Client: The target is a Tox-URI2 domain-containing protein from Bacillota, possibly just one domain of it: MHGNSKKSKKIHHGYEIYENGRGKKRIVKVGISGGKLNKNGSSPRANGQVNKWNKQAGYKKYSARVVKRNIRGRERALNWERGRSIAVRKAGGKMYRHSRP

The starting design is an 80-residue minibinder: EEEARRLREGLEEFLRELRRAGIEMDAEDAAEVKFVPMDKFEAEARRRLARRGPVSEEEVERVAREIAREVYREYLRSQQ

Computed backbone of the complex, before any changes:
């Protein structure tokens, strides 16, 4: 139940969730998933979150995009997520839906 | 140009910041991560596209990403 999962061949992807706006996307969350992508390249994990938040908002306020594919293993994926969040925040992004550093 | 040099220097600073934070990321991934804010690349993309007529936001984003990739490739070449 350990060790081998850290060296897992499981492929992760990284995604971003945006608040839709006047032609400019604003990142509100960065995330990862070890689940398979849909045939159209979208993330089931990210789509589920967007659908939930749009239902709460009552309109299509959010959208998602897979921005990194083929990340081998969860530790590398988490490093990608943390580095991406640093870069987004340094550029002035507030990421008000992102709960981790 | 001069702008490309400034962007390369910014990437080096970002790589140092990642190391200080204990984040392991290879340089290729770090470059992609670093260029999240595309405002300066979008401005250049708009200048290039405006010569041909009306522009869509999708075209601006696509061209801006192409410009960012060229800056990254120039950075890699300069390290040799």
């Amino acid at each position: 139940m350990h060790g081998n999962s850290k060296k897992s061949k499981k492929i992760h992807h990284g995604y971003e969730i945006y608040e839709n706006g006047r032609g400019k996307k604003r990142i509100v969350k960065v995330g990862i998933s070890g689940g398979k992508l849909n045939k159209n390249g979208s993330s089931p994990r990210a789509n589920g979150q967007v659908n939930k938040w749009n239902k709460q908002a009552g309109y299509k306020k959010y959208s998602a995009r897979v921005v990194k594919r083929n990340i081998r293993g969860r530790e590398r994926a988490l490093n990608w997520e943390r580095g991406r969040s640093i870069a987004v925040r340094k550029a002035g992004g507030k990421m008000y839906r992102h709960s981790r550093p | 140009e001069e702008e490309a040099r400034r962007l390369r220097e910014g990437l080096e600073e970002f790589l140092r910041e990642l190391r200080r934070a204990g984040i392991e990321m290879d340089a290729e991934d770090a470059a992609e991560v670093k260029f999240v804010p595309m405002d300066k690349f979008e401005a250049e993309a708009r200048r290039r596209l405006a010569r041909r007529g009306p522009v869509s936001e999708e075209e601006v984003e696509r061209v801006a990403r192409e410009i960012a990739r060229e800056v990254y490739r120039e950075y890699l070449r300069s390290q040799q």

Consultant: All structures and binding effects here are computed predictions, and none is an experimental measurement.

Client: The first step is E32K, in the binder's second helix. What does E32 touch, and what happens?

Consultant: The starting design has no reliable placement on the target, so I can't name a partner. Predicted binding is reduced, and the variant is also unplaced. The target is rich in lysine and arginine, so turning an acid into a base may be unhelpful.

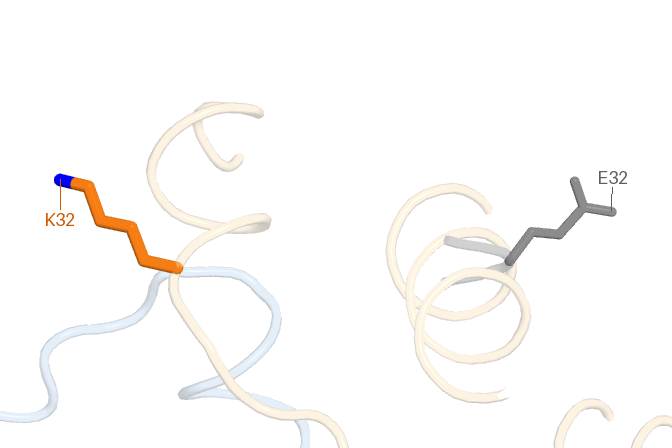
E32K, with the old binder laid onto the new pose and no target residue near enough to draw; close-ups show old side chains in gray, new ones in orange and target residues in blue. Here and below, any dashes link polar atoms that lie close in one sampled model; some don't hold up in repeat predictions, and the text doesn't count them.

Client: What about F14H and E17D in the first helix, with D29Y in the second?

Consultant: Their original contacts are equally unknown. The variant is inferior by the computed score and finds no dependable pose. It gives up a hydrophobic ring and a negative charge, but I can't say which matters.

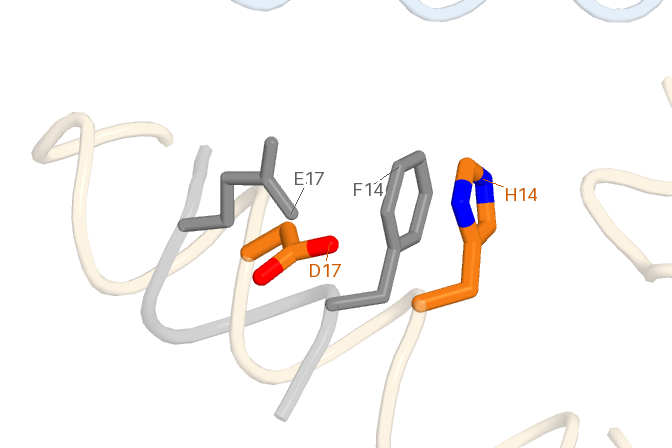
F14H and E17D, with the old binder laid onto the new pose and no target residue within drawing range.

Client: And R65L alone, in the binder's fourth helix?

Consultant: The parent, still the starting design, offers no trustworthy contacts for this arginine. Predicted binding is reduced, with the placement unresolved. Simply removing a positive charge does not seem to be enough against this basic target.

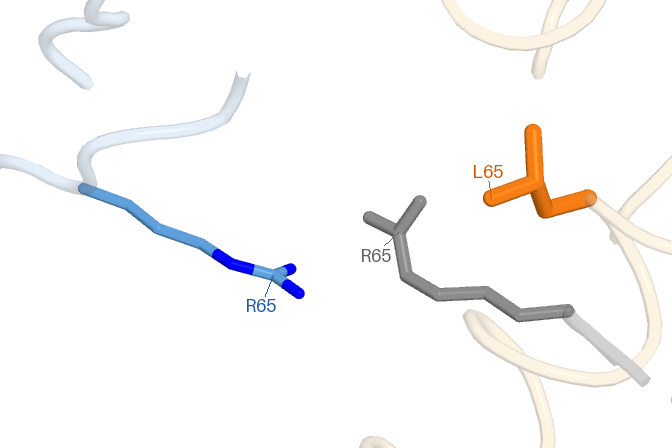
The binder's R65L, shown with the target's own R65.

Client: Suppose we combine E17K with V33L in the second helix and V36L in the following loop.

Consultant: None has an established partner. This combination is inferior by the predicted score, and its pose stays uncertain. The charge reversal or either bulkier side chain could be responsible.

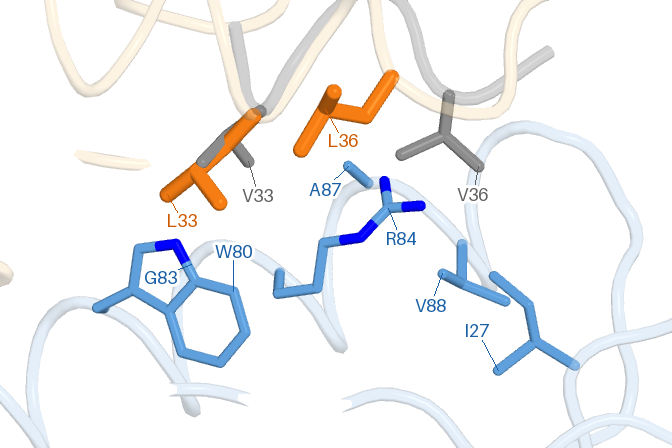
V33L and V36L, with target residues including W80, R84, A87 and V88.

Client: How does E32P fare with E57N and R65M, both in the fourth helix?

Consultant: Again there are no known contacts to compare. Modelled binding is reduced, and no convincing interface appears. Proline lacks the backbone NH that helical hydrogen bonding uses, so it may disturb the second helix, though that is only a guess.

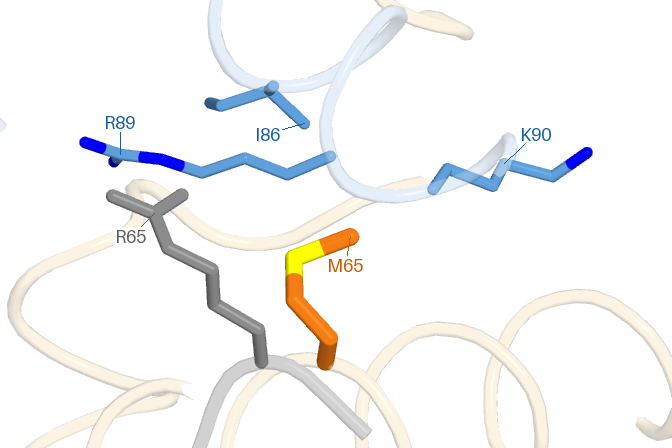
R65M near target I86, R89 and K90, with the old binder laid onto the new pose.

Client: Next is I23P in the first loop, plus D39E and K40E in the third helix.

Consultant: I can't assign partners to these either. The result is inferior by the computed score and remains unplaced. Extra negative charge does not carry this set, perhaps because proline also restricts the loop.

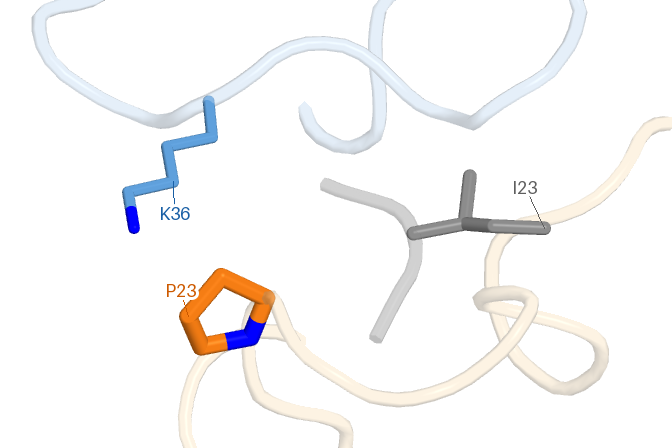
I23P and target K36, with the old binder laid onto the new pose.

Client: What if F14H comes with the loop change E24D and with D39V?

Consultant: Starting from the same unplaced parent, predicted binding is reduced. The variant has no credible pose either. Both sets containing the more polar histidine at 14 fall behind, but neither tests it alone.

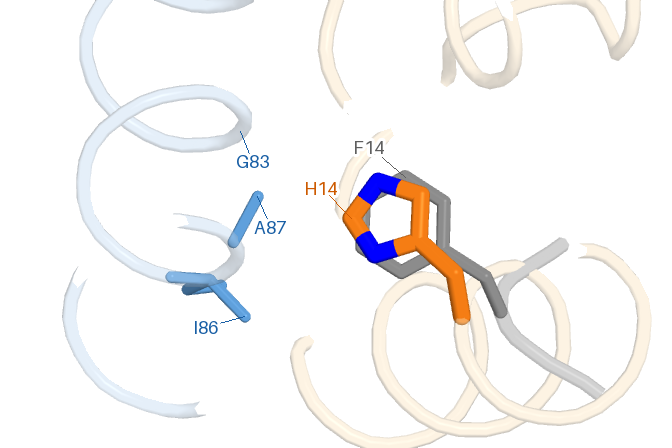
F14H, shown with target G83, I86 and A87.

Client: Take V33K together with E57N and E61N.

Consultant: What the valine and the two fourth-helix glutamates touch is undetermined. By the predicted score the variant is inferior, and its position is no clearer. All three changes make the binder more positive, which plausibly suits this target poorly.

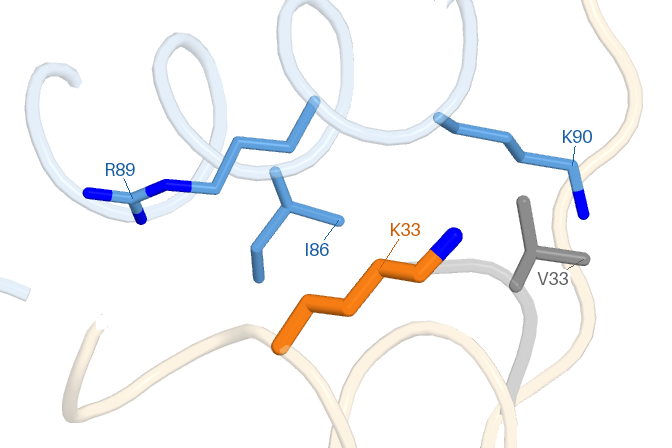
V33K with target I86, R89 and K90, the old binder laid onto the new pose.

Client: How about I23V and M25R in the first loop, along with E32R?

Consultant: These also lack defined contacts. Computed binding is reduced, without a settled pose. Two new arginines could be repelled by the target, and the loop loses hydrophobic bulk as well.

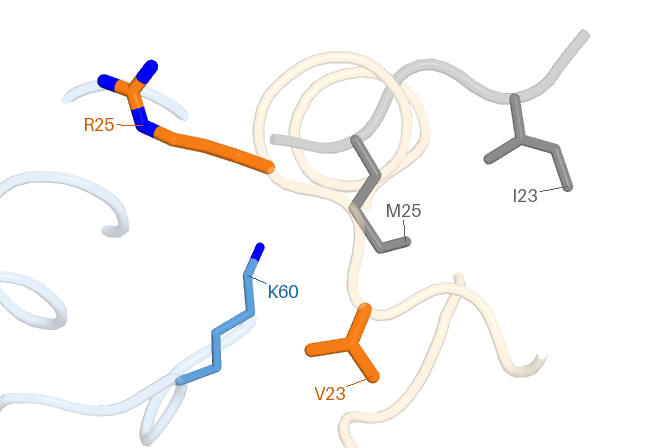
I23V and M25R near target K60, with the old binder laid onto the new pose.

Client: And M25S by itself?

Consultant: The methionine has no identifiable partner in this parent. Serine is inferior by the computed score, and the binder is still adrift. Since the change is isolated, methionine appears preferable here, though no contacts explain why.

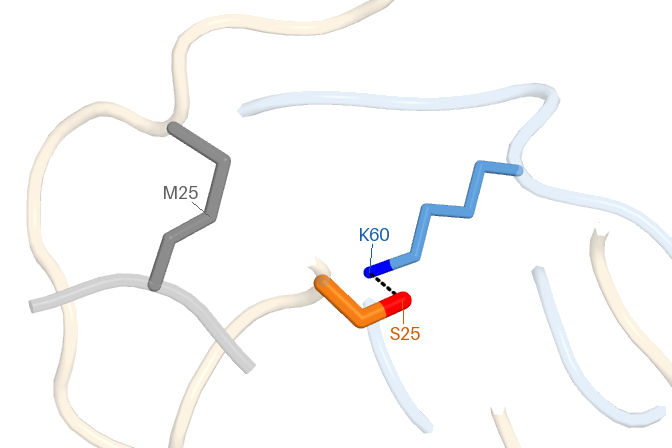
M25S and target K60, with the old binder laid onto the new pose.

Client: What comes of F14W, E17G and R65E on the binder?

Consultant: Their starting contacts can't be specified. Predicted binding is reduced, and the docking remains doubtful. Glycine may loosen the first helix, or tryptophan may be too large, but the effects are inseparable.

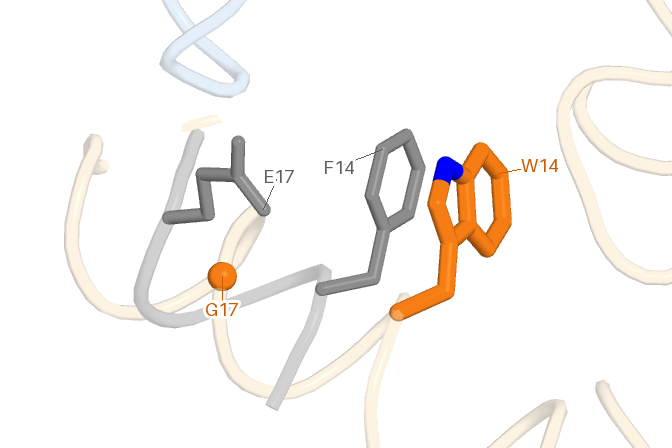
F14W and E17G, with the old binder laid onto the new pose and no target residue close enough to show.

Client: Now consider F35M and P37G, in the loop after the second helix, with V60I in the fourth.

Consultant: The old residues have no assignable contacts. Predicted binding is improved, and this becomes the parent. A pose now emerges, with G37 grazing target A91, while M35 and I60 make no consistent contact. Those contacts hardly explain the gain. The loop may take a more suitable shape, but no single change can claim credit.

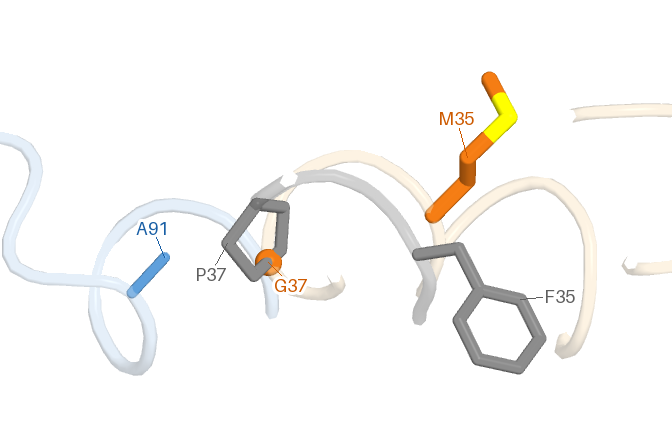
P37G and F35M, shown with target A91.

Client: From there, what do V36I, G37P and A50G do?

Consultant: In the parent, V36 rests against target R84, G37 brushes A91, and A50, in a later loop, has no persistent partner. Predicted binding is greatly improved, so all three are carried forward.

I36 lies against target R84, A87, V88 and A91, whereas the restored P37 just grazes R84 and G50 makes no steady contact. Isoleucine keeps valine's branched shape and adds a carbon, probably filling this largely nonpolar helical patch better. That is the likeliest explanation, though the changes come together. The return of proline also suggests that glycine at 37 is not needed.

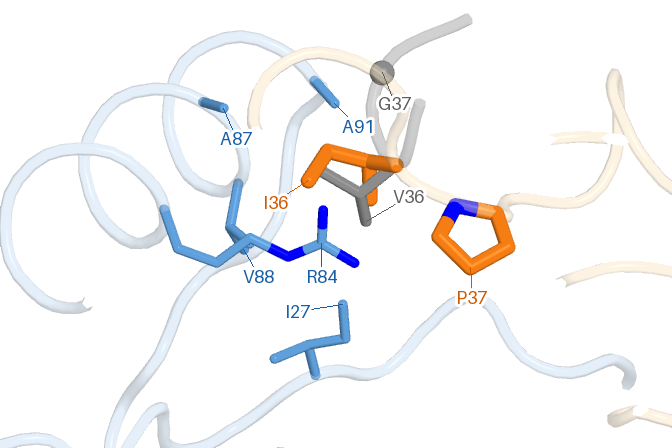
V36I and G37P, with target I27, R84, A87, V88 and A91.

Client: What about E42D in the third helix, with E57L and E61P in the fourth?

Consultant: E42 lightly touches target K24, and E57 skims target K24 and R65. E61 lies against that same arginine and forms a salt bridge with it. The variant is far inferior by the predicted score, and the parent stays.

D42 has no steady contact, L57 only grazes target R65, and P61 sits against target V67 with the salt bridge gone. The pose shifts, costing I36 its packing on target A87 and V88, and E32 its backbone hydrogen bond to target R84. Losing a charge pair while putting proline in a helix may unsettle the wider interface.

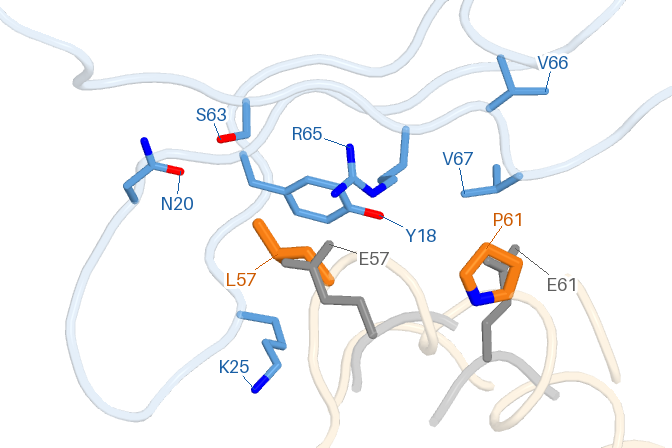
E57L and E61P, with target residues including K25, R65 and V67.

Client: And M25I, the loop change S56V, and I60F?

Consultant: M25 makes glancing contact with target N79, W80 and G83, while S56 and I60 have no regular target partner. Modelled binding is sharply reduced, and there is no longer a reliable pose. Such light contacts don't explain so large a loss. Branching at 25 or a large ring at 60 might disturb the binder's own shape.

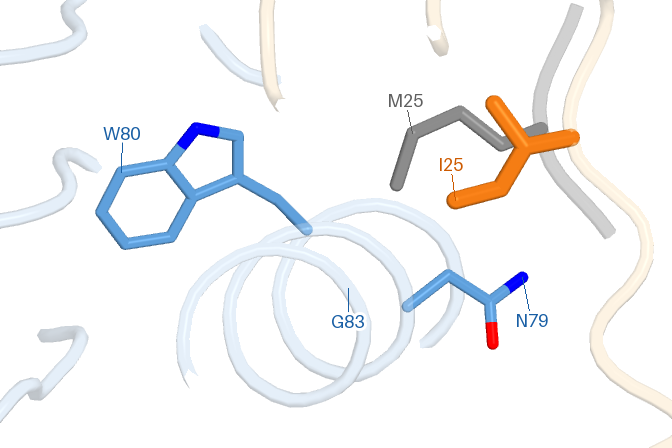
M25I, shown with target N79, W80 and G83.

Client: What happens with M38G alone, just before the third helix?

Consultant: M38 packs against target A91. Glycine is superior by the computed score, and the variant becomes the parent. G38 has no lasting target contact, so the gain belongs to this change but is not explained by new packing. Perhaps removing the side chain relieves crowding, or a more flexible backbone helps seat nearby I36.

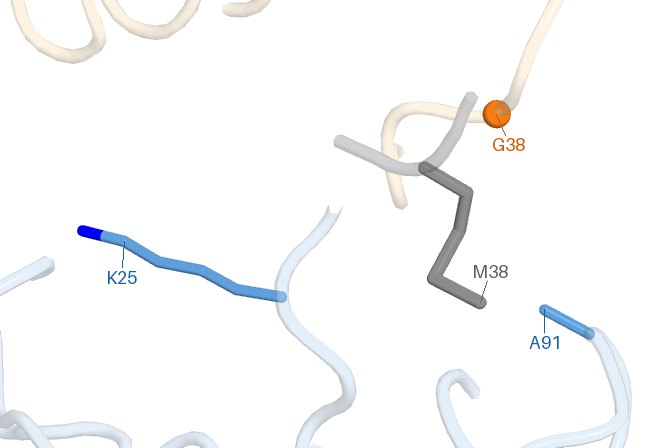
M38G, shown with target K25 and A91.

Client: How do D29V and V33E in the second helix fare, with E58Q in the fourth?

Consultant: D29 forms a salt bridge with target K68. V33 nestles against target G83 and R84, with a backbone hydrogen bond to R84, and E58 grazes target R65. Predicted binding is heavily reduced, so the parent is kept.

The variant can't be placed with confidence. It removes the acid facing K68 and puts a charge where valine fits against the target helix. Glycine's lack of a side chain leaves a surface there that probably suits a compact nonpolar neighbor, although either change could drive the loss.

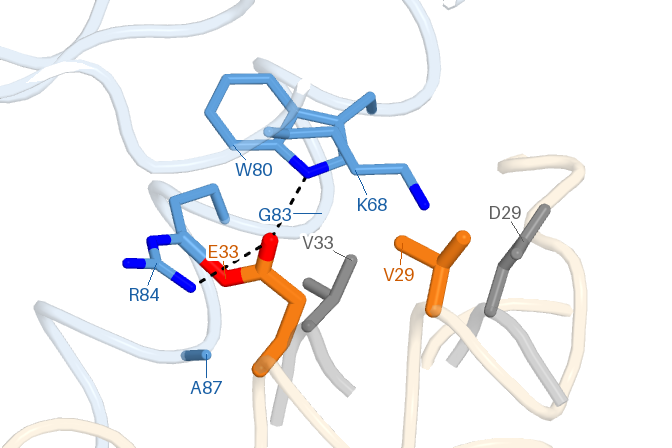
V33E and D29V, with target K68, W80, G83, R84 and A87.

Client: And the combination of E17D, I36T and E57I?

Consultant: E17 lies along target I86 and K90 and makes a salt bridge to K90. I36 covers target R84, A87, V88 and A91, while E57 lightly touches target K25 and R65. By the predicted score this is far inferior to the parent.

D17 keeps the salt bridge but loses the packing, and T36 retains only R84. I57 gains packing on target R65, while the bridge from D29 to target K68 disappears. Shorter aspartate and smaller, more polar threonine probably leave too much nonpolar surface uncovered, so preserving the charge at 17 is not enough to protect this variant.

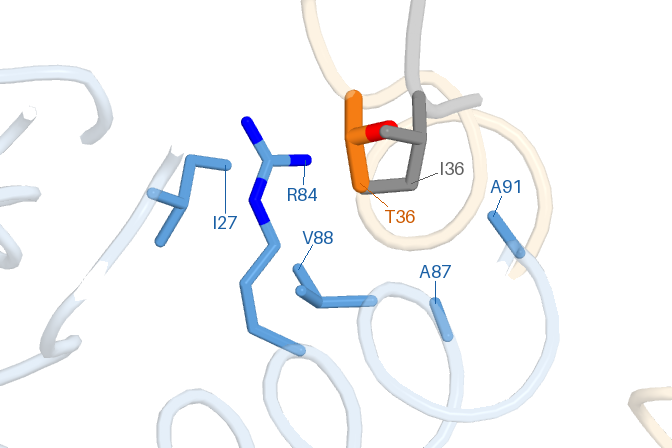
I36T, shown with target I27, R84, A87, V88 and A91.

Client: Which design is best overall?

Consultant: The one from the M38G step, which also carries F35M, V36I, A50G and V60I, with the original proline back at 37. Its predicted binding is greatly improved over the start, and its interface is modelled with confidence.

Its sequence is: EEEARRLREGLEEFLRELRRAGIEMDAEDAAEVKMIPGDKFEAEARRRLGRRGPVSEEEIERVAREIAREVYREYLRSQQ

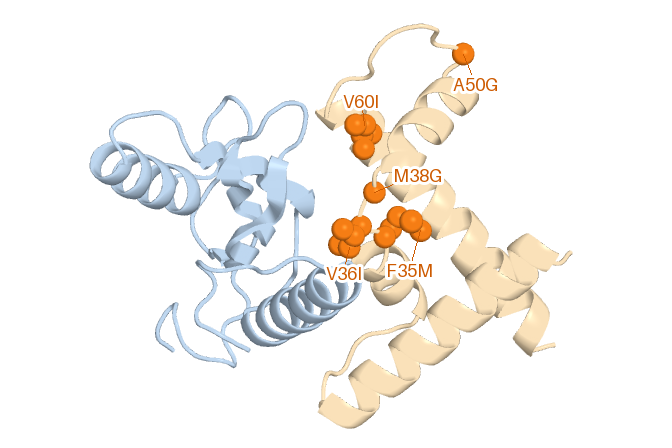
The whole final complex, with the target in pale blue, the binder in pale orange and side chains that differ from the start as orange spheres.

Client: So what does this target want from a binder?

Consultant: The predictions favor nonpolar packing along the target helix from N79 to A91. The best-supported feature is isoleucine at binder position 36, against R84, A87, V88 and A91. Compact V33 covers target G83 and R84, aromatic F14 meets I86 and A87, and I23 meets N79 and R82. Backbone hydrogen bonds link binder residues 32, 33 and 35 to target R84, and residue 24 to N79, so local shape probably matters too. Glycine is preferred to methionine at 38.

Around that core, the models favor acids facing the target's lysines: E17 at K90, with enough length to pack on I86, D29 and E32 at K68, and D39 at K24. Binder E61 is also worth keeping, given its earlier pairing with target R65. Acids need not help everywhere, since binder E24 sits near the like-charged target E75.

The predictions argue against charged or polar replacements at 33 and 36, shortening E17, removing the paired acids and putting proline into helices. Most of those warnings come from combined changes, so they are less certain for any one position.